# Editing a minibinder against acetylserotonin O-methyltransferase

The target, acetylserotonin O-methyltransferase: MKTGAGHPHAPVLCPPAGCSGALAKECVALYPACRVTVFDIPEVVQMAEKHFSFAGEERISFREGDFFTDPLPHADLYILARVLHDWSDEKCSQLLARIHHACKAGGGVLVIESLLDPDGRGPLTTQLYSLNMLVQTEGRERTAAQYRALLAPAGFPRVHCRRTGGTYDAVLARK

The starting design, a 64-residue minibinder: MSKKLKITEEDKKHYLSLLEQFGTSDKEEAVELIKDRLEEKNPDPEYTEAFIEQFELLYDEINR

The two are predicted to dock like this:
């Protein structure tokens, strides 16, 4: 039997915020052969679909669900942009275990967050985000070492961090 | 140290909005509320110490 998927390298985006469609567009623009699934709760997905339905873009699909409880799409890469900072260490570990189960061999996770400096003190913008996380969420901002401490035990031991010099930083972790 | 925290007017506005969500602008009250919330949600003494230290520095800079 032939598989219907001709491009097994499609990233899966699981962002919590309403900018997931813009990120998906950037992914397919940079990597023309990739396919992207925006996976989020119905309210987020419905908003994203309204903003991007004009394009007729066949490389981007939308799937409603709860990434803590509903089946995750199988993919090569899971992009968690501004997701993990909403949740406790326990919830982050639960999500990462679910992602590890769904993740194809040799695949990984890309975490996009604003990293605290190694001593947990700064930079200023990340400290402001920390206060916002305390007010609005169960989670917190974290250092690169704290993200490694979540990712490695979840089965993604090959962790590489990139400070971008801008608002957001990247943590790539592979099986 | 001669260097100060770089705080834009937008950062100040954001900080004040967050304080309103706590229901107090008093420094010591805010610190106690923050400690209580951190202990309830994420019991981690080292994180709490760093958080409070940074909050107090930001508070003092904004109200300078």

The site was a helical stretch of the target, where hydrophobic L128, L131, L134 and V135 lay among polar residues, flanked by loops carrying R121 and R140. The binder met it with three helices. Every residue numbered above 100 here belongs to the target, and the rest belong to the binder.

All structures and changes in binding were computed, and none was confirmed by experiment. Each candidate was made from the best design so far, which we will call the parent.

## 1. K41->R

With K41->R included, the binder was predicted to outbind its parent. The lysine, on helix 2, had only grazed the target's E138. Arginine hydrogen-bonded to the backbone of M133, T137, E138 and G139 and lay against L134. Its broad guanidinium group can reach several carbonyls at once, which probably suited this turn out of the target helix. Nearby, the binder's Y47 gained contacts, while D44 lost its salt bridge to R140. This candidate became the parent.

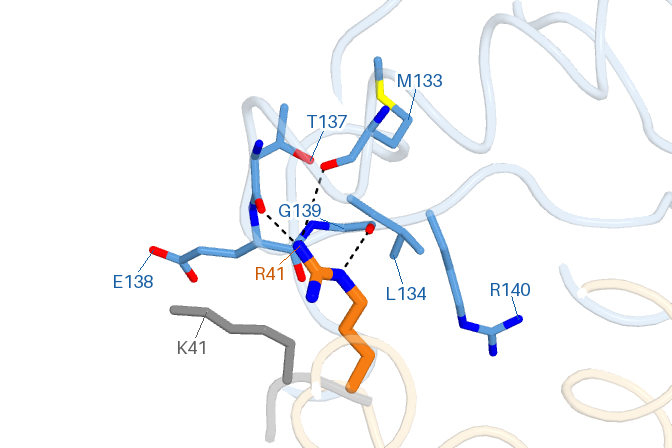
K41->R beside target residues M133, L134 and T137 to R140, with the old side chain gray, the new one orange and the target's residues blue. Throughout, dashed lines are the polar contacts of just the one model drawn; only those that persist from model to model count as bonds in the text.

## 2. R37->Y and R41->L

R37->Y and R41->L likely made a far looser binder, according to the prediction. In the parent, both helix 2 arginines hydrogen-bonded to the target backbone. The candidate could not be placed reliably, so we have no new contacts to inspect. Losing those bonds is a plausible cause, and the parent stayed.

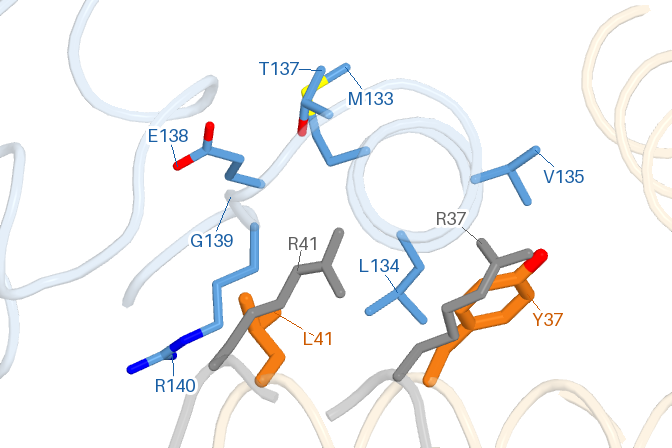
R37->Y and R41->L, with target residues M133 to V135 and T137 to R140.

## 3. F51->Y

The binder was changed by F51->Y, and what followed was weaker predicted binding. On helix 3, phenylalanine had rested against the target's S130 and L134. Tyrosine kept those contacts and added hydrogen bonds to the backbone of S130 and L131, so the contacts alone did not explain the decline. The edit was dropped.

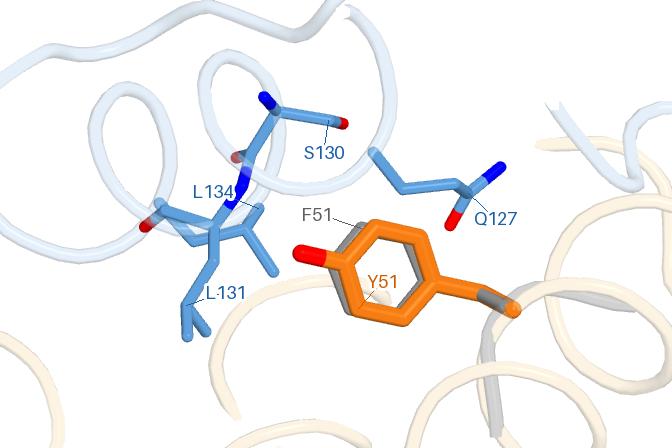
F51->Y, with target residues Q127, S130, L131 and L134.

## 4. R41->K and A50->I

After R41->K and A50->I, the computed affinity was lower. Lysine still bonded to the backbone of T137 and G139, but no longer to M133 or E138. On helix 3, isoleucine kept alanine's contact with R121 and lost G120. The thinner network at position 41 fitted a preference for arginine, though either edit could have contributed. Neither was kept.

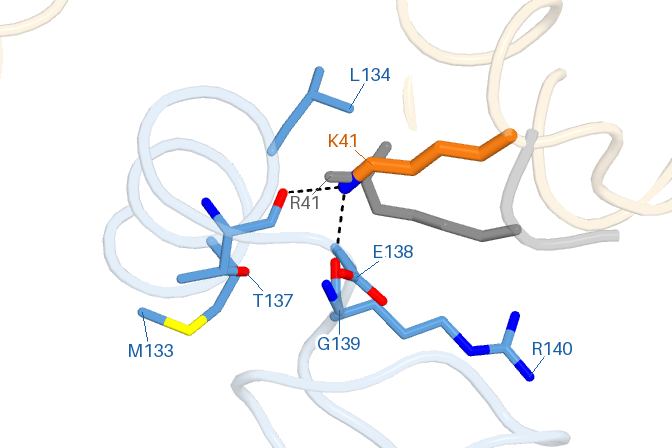
R41->K, with target residues M133, L134 and T137 to R140.

## 5. H14->Q and Y47->E

As long as it carried H14->Q and Y47->E, the binder was expected to outperform the parent. Position 14, on helix 1, only brushed L128 before and after. On helix 3, tyrosine had leaned on L116, R140 and Q146 and bonded to the backbone of E141. Glutamate instead formed a salt bridge with R140 and a hydrogen bond with Q146. Charge pairing is a tempting explanation, but the edits were not tested apart. Both went forward.

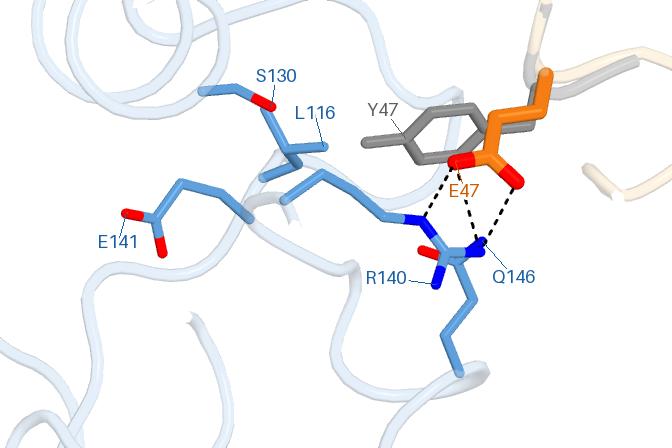
Y47->E, with target residues L116, S130, R140, E141 and Q146.

## 6. Q21->N and F51->Y

Q21->N and F51->Y made the binder tighter in the prediction. On helix 1, glutamine had contacted V135 and Q136, whereas the shorter asparagine hydrogen-bonded to N132. Tyrosine kept the ring against S130 and L131, left L134 and bonded to S130. Recall that F51->Y alone had fared worse. Asparagine may have outweighed that cost, or the newer parent may have accommodated tyrosine better. Both edits were retained.

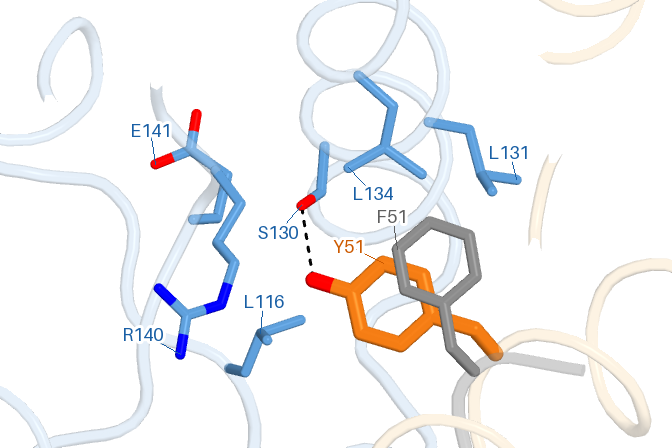
F51->Y, with target residues including S130, L131 and L134.

## 7. L5->I and R37->H

The edits L5->I and R37->H brought a large impairment in modelled binding. Loop position 5 had no lasting contact with the target in either form. Arginine had held the backbone of L134, but histidine sat against L124 and L128 and bonded to T125, with the binder in a shifted pose. This suggested that R37 helped fix the binder's placement. The parent stood.

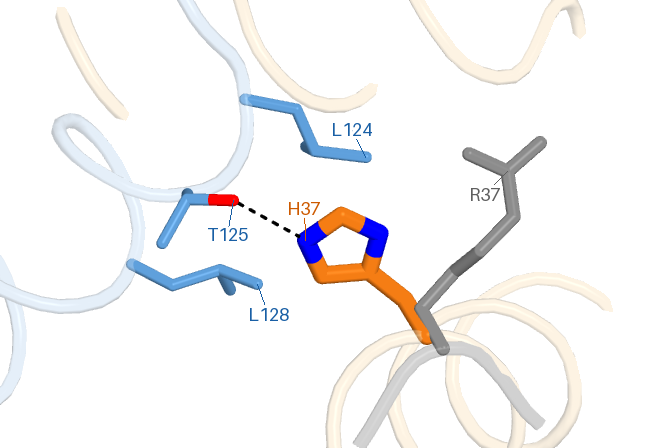
R37->H, with the old binder laid onto the new pose beside target residues L124, T125 and L128.

## 8. E47->T

After E47->T, predicted affinity fell. Threonine preserved the hydrogen bond to Q146 but gave up the salt bridge with R140, and the binder's D44 lost its own bond to Q146. The short, neutral side chain apparently offered too little in exchange, so glutamate stayed.

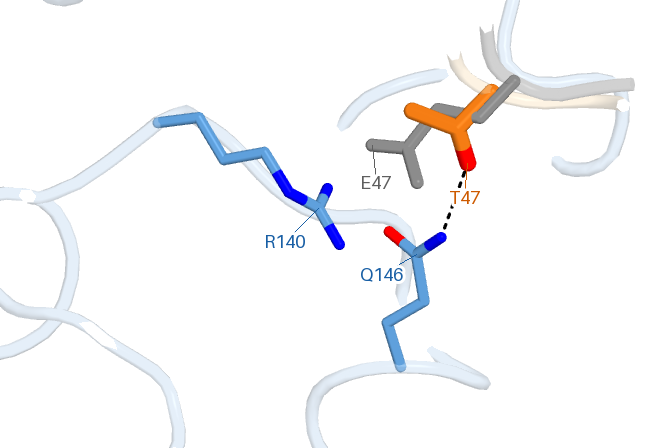
E47->T, with target residues R140 and Q146.

## 9. L18->Q and E47->Q

With L18->Q and E47->Q, the binder was predicted to fall far short of the parent. Leucine on helix 1 had packed against L131 and N132; glutamine bonded to N132 but let go of L131. At position 47, the bond to Q146 survived and the salt bridge did not. Giving up a hydrophobic contact and a charge pair together probably cost too much. Both edits were discarded.

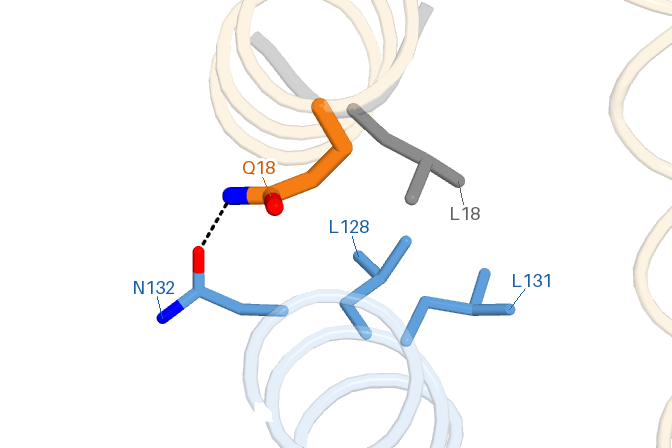
L18->Q, with target residues L128, L131 and N132.

## 10. Q14->N and L18->H

Q14->N and L18->H were expected to make a much looser binder. In this parent Q14 lay against L128 and Y129, while asparagine scarcely reached L128. Histidine retained leucine's partners and even added a bond to the backbone of L128. Perhaps a polar ring was a poor neighbour for L131, though the shortening at 14 could also have mattered. The parent was unchanged.

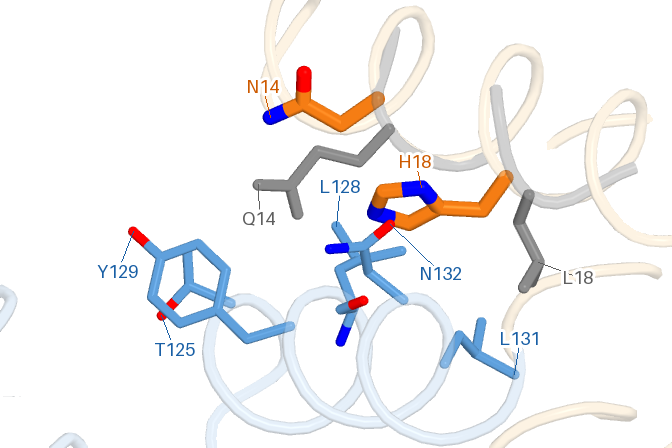
Q14->N and L18->H, with target residues T125, L128, Y129, L131 and N132.

## 11. L5->Q and I34->S

The binder received L5->Q and I34->S, and computed binding suffered badly. Glutamine gave position 5 a new contact with L124. On helix 2, isoleucine had packed against L131, which serine hardly touched. Serine may have left a gap there or loosened the binder's own core. Neither edit survived.

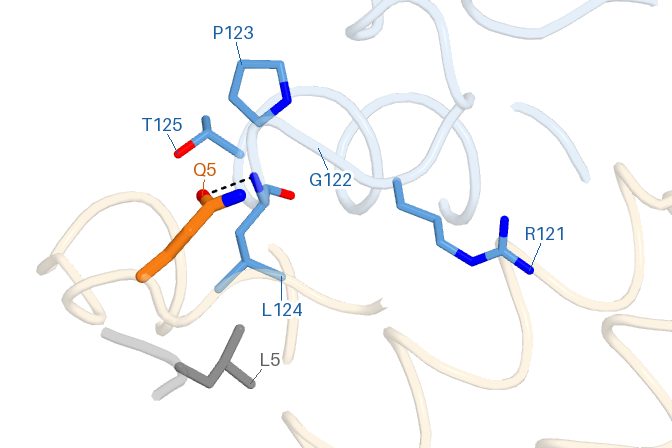
L5->Q, with target residues R121 to T125.

## 12. Q14->N and A50->R

After Q14->N and A50->R, the modelled affinity was lower. Asparagine kept L128 but lost Y129. Where alanine had rested on R121, arginine also reached G120, but it brought its positive charge close to that of R121. Repulsion was therefore a reasonable suspect, alongside the shorter reach at 14. The candidate was set aside.

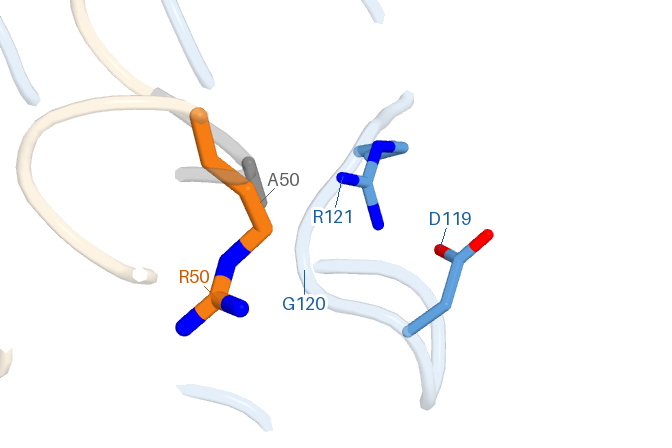
A50->R, with target residues D119, G120 and R121.

## 13. E47->A and A50->S

Carrying E47->A and A50->S, the binder was predicted to track the parent closely. Alanine traded the bonds with R140 and Q146 for contact with G120, while serine stayed on R121 and added a hydrogen bond to Q127. The pose shifted, and helix 1 gained bonds to Y129 and N132. These gains may have compensated, so the R140 salt bridge did not appear indispensable. The parent remained in place.

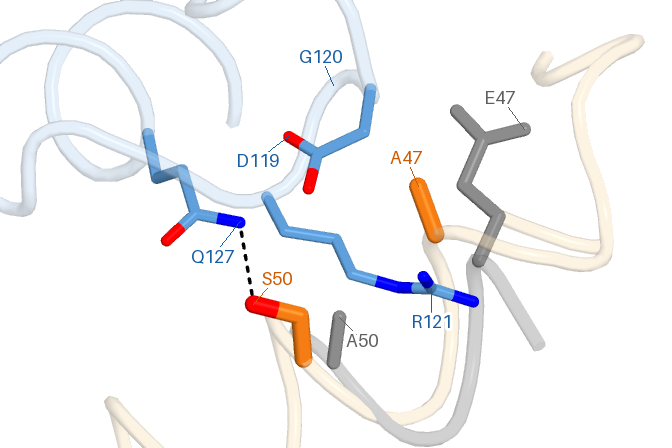
E47->A and A50->S, with the old binder laid onto the new pose beside target residues D119 to R121 and Q127.

## 14. L38->N

L38->N made the binder far looser in the calculation. Both side chains touched L134 from helix 2, so the partner had not changed, but the chemistry had. An amide pressed against a leucine gives up water and gets no hydrogen bond from that side chain, which probably accounted for much of the loss. Leucine stayed.

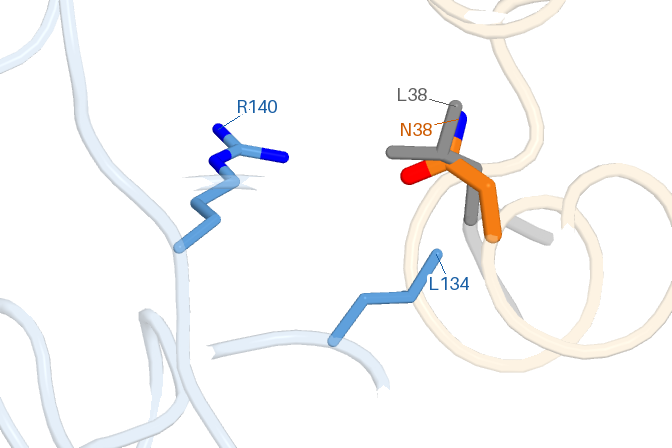
L38->N, with target residues L134 and R140.

## 15. E47->K and E49->D

Helix 3 was changed by E47->K and E49->D, and a steep drop in predicted binding followed. Lysine abandoned R140 and Q146 for G120. Aspartate formed a salt bridge with R121, which E49 had only skimmed. Since the candidate with alanine at 47 had lost the same partners without a net penalty, a positive charge between the target's arginines may have been the extra burden. Neither edit was adopted.

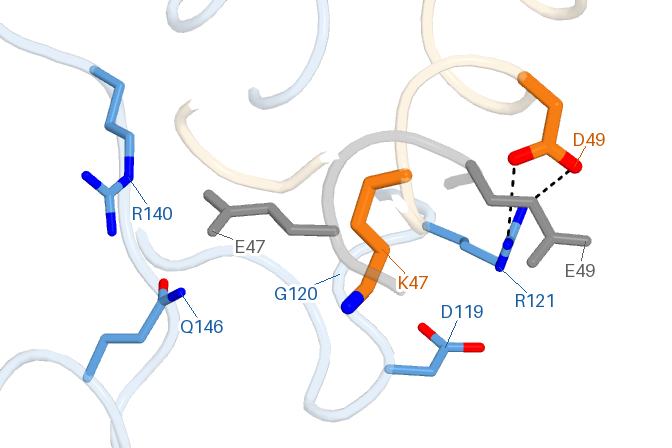
E47->K and E49->D, with target residues D119 to R121, R140 and Q146.

## 16. P43->Y and Q54->M

After P43->Y and Q54->M, the predicted affinity was higher. The loop proline had made no stable contact, whereas tyrosine lay against L134 and R140. On helix 3, glutamine had touched R121 and Q127; methionine kept Q127 and settled among L124, L128 and L131. Both edits plausibly covered more hydrophobic surface, and their shares could not be separated. This candidate became the parent.

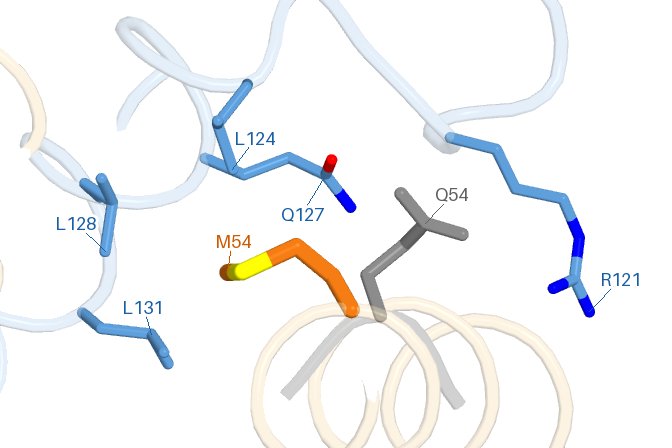
Q54->M, with target residues R121, L124, Q127, L128 and L131.

## 17. S17->M and L58->V

With S17->M and L58->V included, the binder was expected to roughly match the parent. On helix 1, methionine replaced serine's hydrogen bond to N132 with packing. On helix 3, valine kept L124 but lost L128. The effects may have been small or may have cancelled, and the edits were not carried forward.

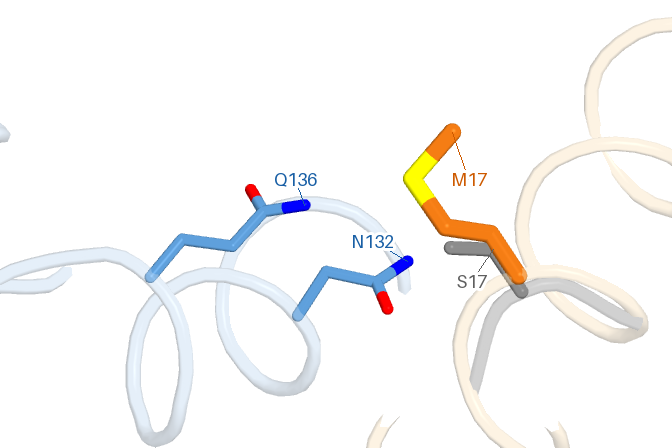
S17->M, with target residues N132 and Q136.

## What this target wants from a binder

The best design overall was candidate 16: MSKKLKITEEDKKQYLSLLENFGTSDKEEAVELIKDRLEERNYDPEETEAYIEMFELLYDEINR

It carried H14->Q, Q21->N, K41->R, P43->Y, Y47->E, F51->Y and Q54->M. It was predicted to bind far better than the start, with a confidently modelled interface.

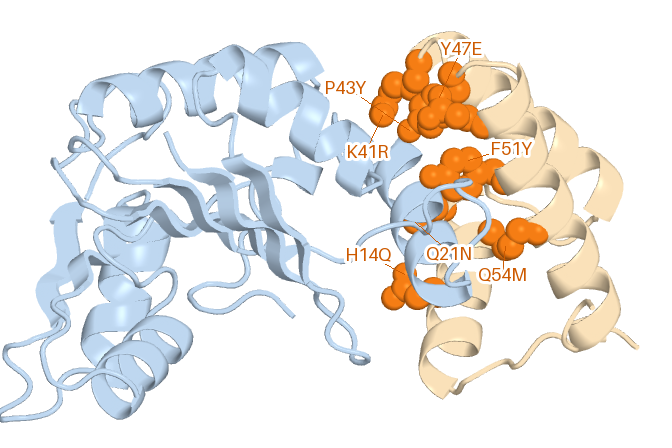
The whole final complex, with the target pale blue, the binder pale orange and side chains that differ from the start as orange spheres.

So what did the predictions favor? First, they favored hydrophobic cover for the target's leucines: L38 on L134, L18 on L131 and, as a pair, Y43 and M54. Second, they favored arginines at 37 and 41, bonding to the backbone where the target helix ended. The cases for L38 and R41 were cleanest, because single edits isolated them.

Around that centre, the favored design placed amides at 14 and 21 near N132, Y51 on S130, a small residue at 50, and acids at 47, 49 and 53 facing R140 and R121. Glutamate at 47 looked useful, though replaceable in a shifted pose.

The predictions argued against a polar residue at 38 and, less directly, against polar residues at 18 and 34, shortening Q14, replacing either arginine, or adding positive charge at 47 or 50. They also gave no reason to trust an edit merely because it added a hydrogen bond.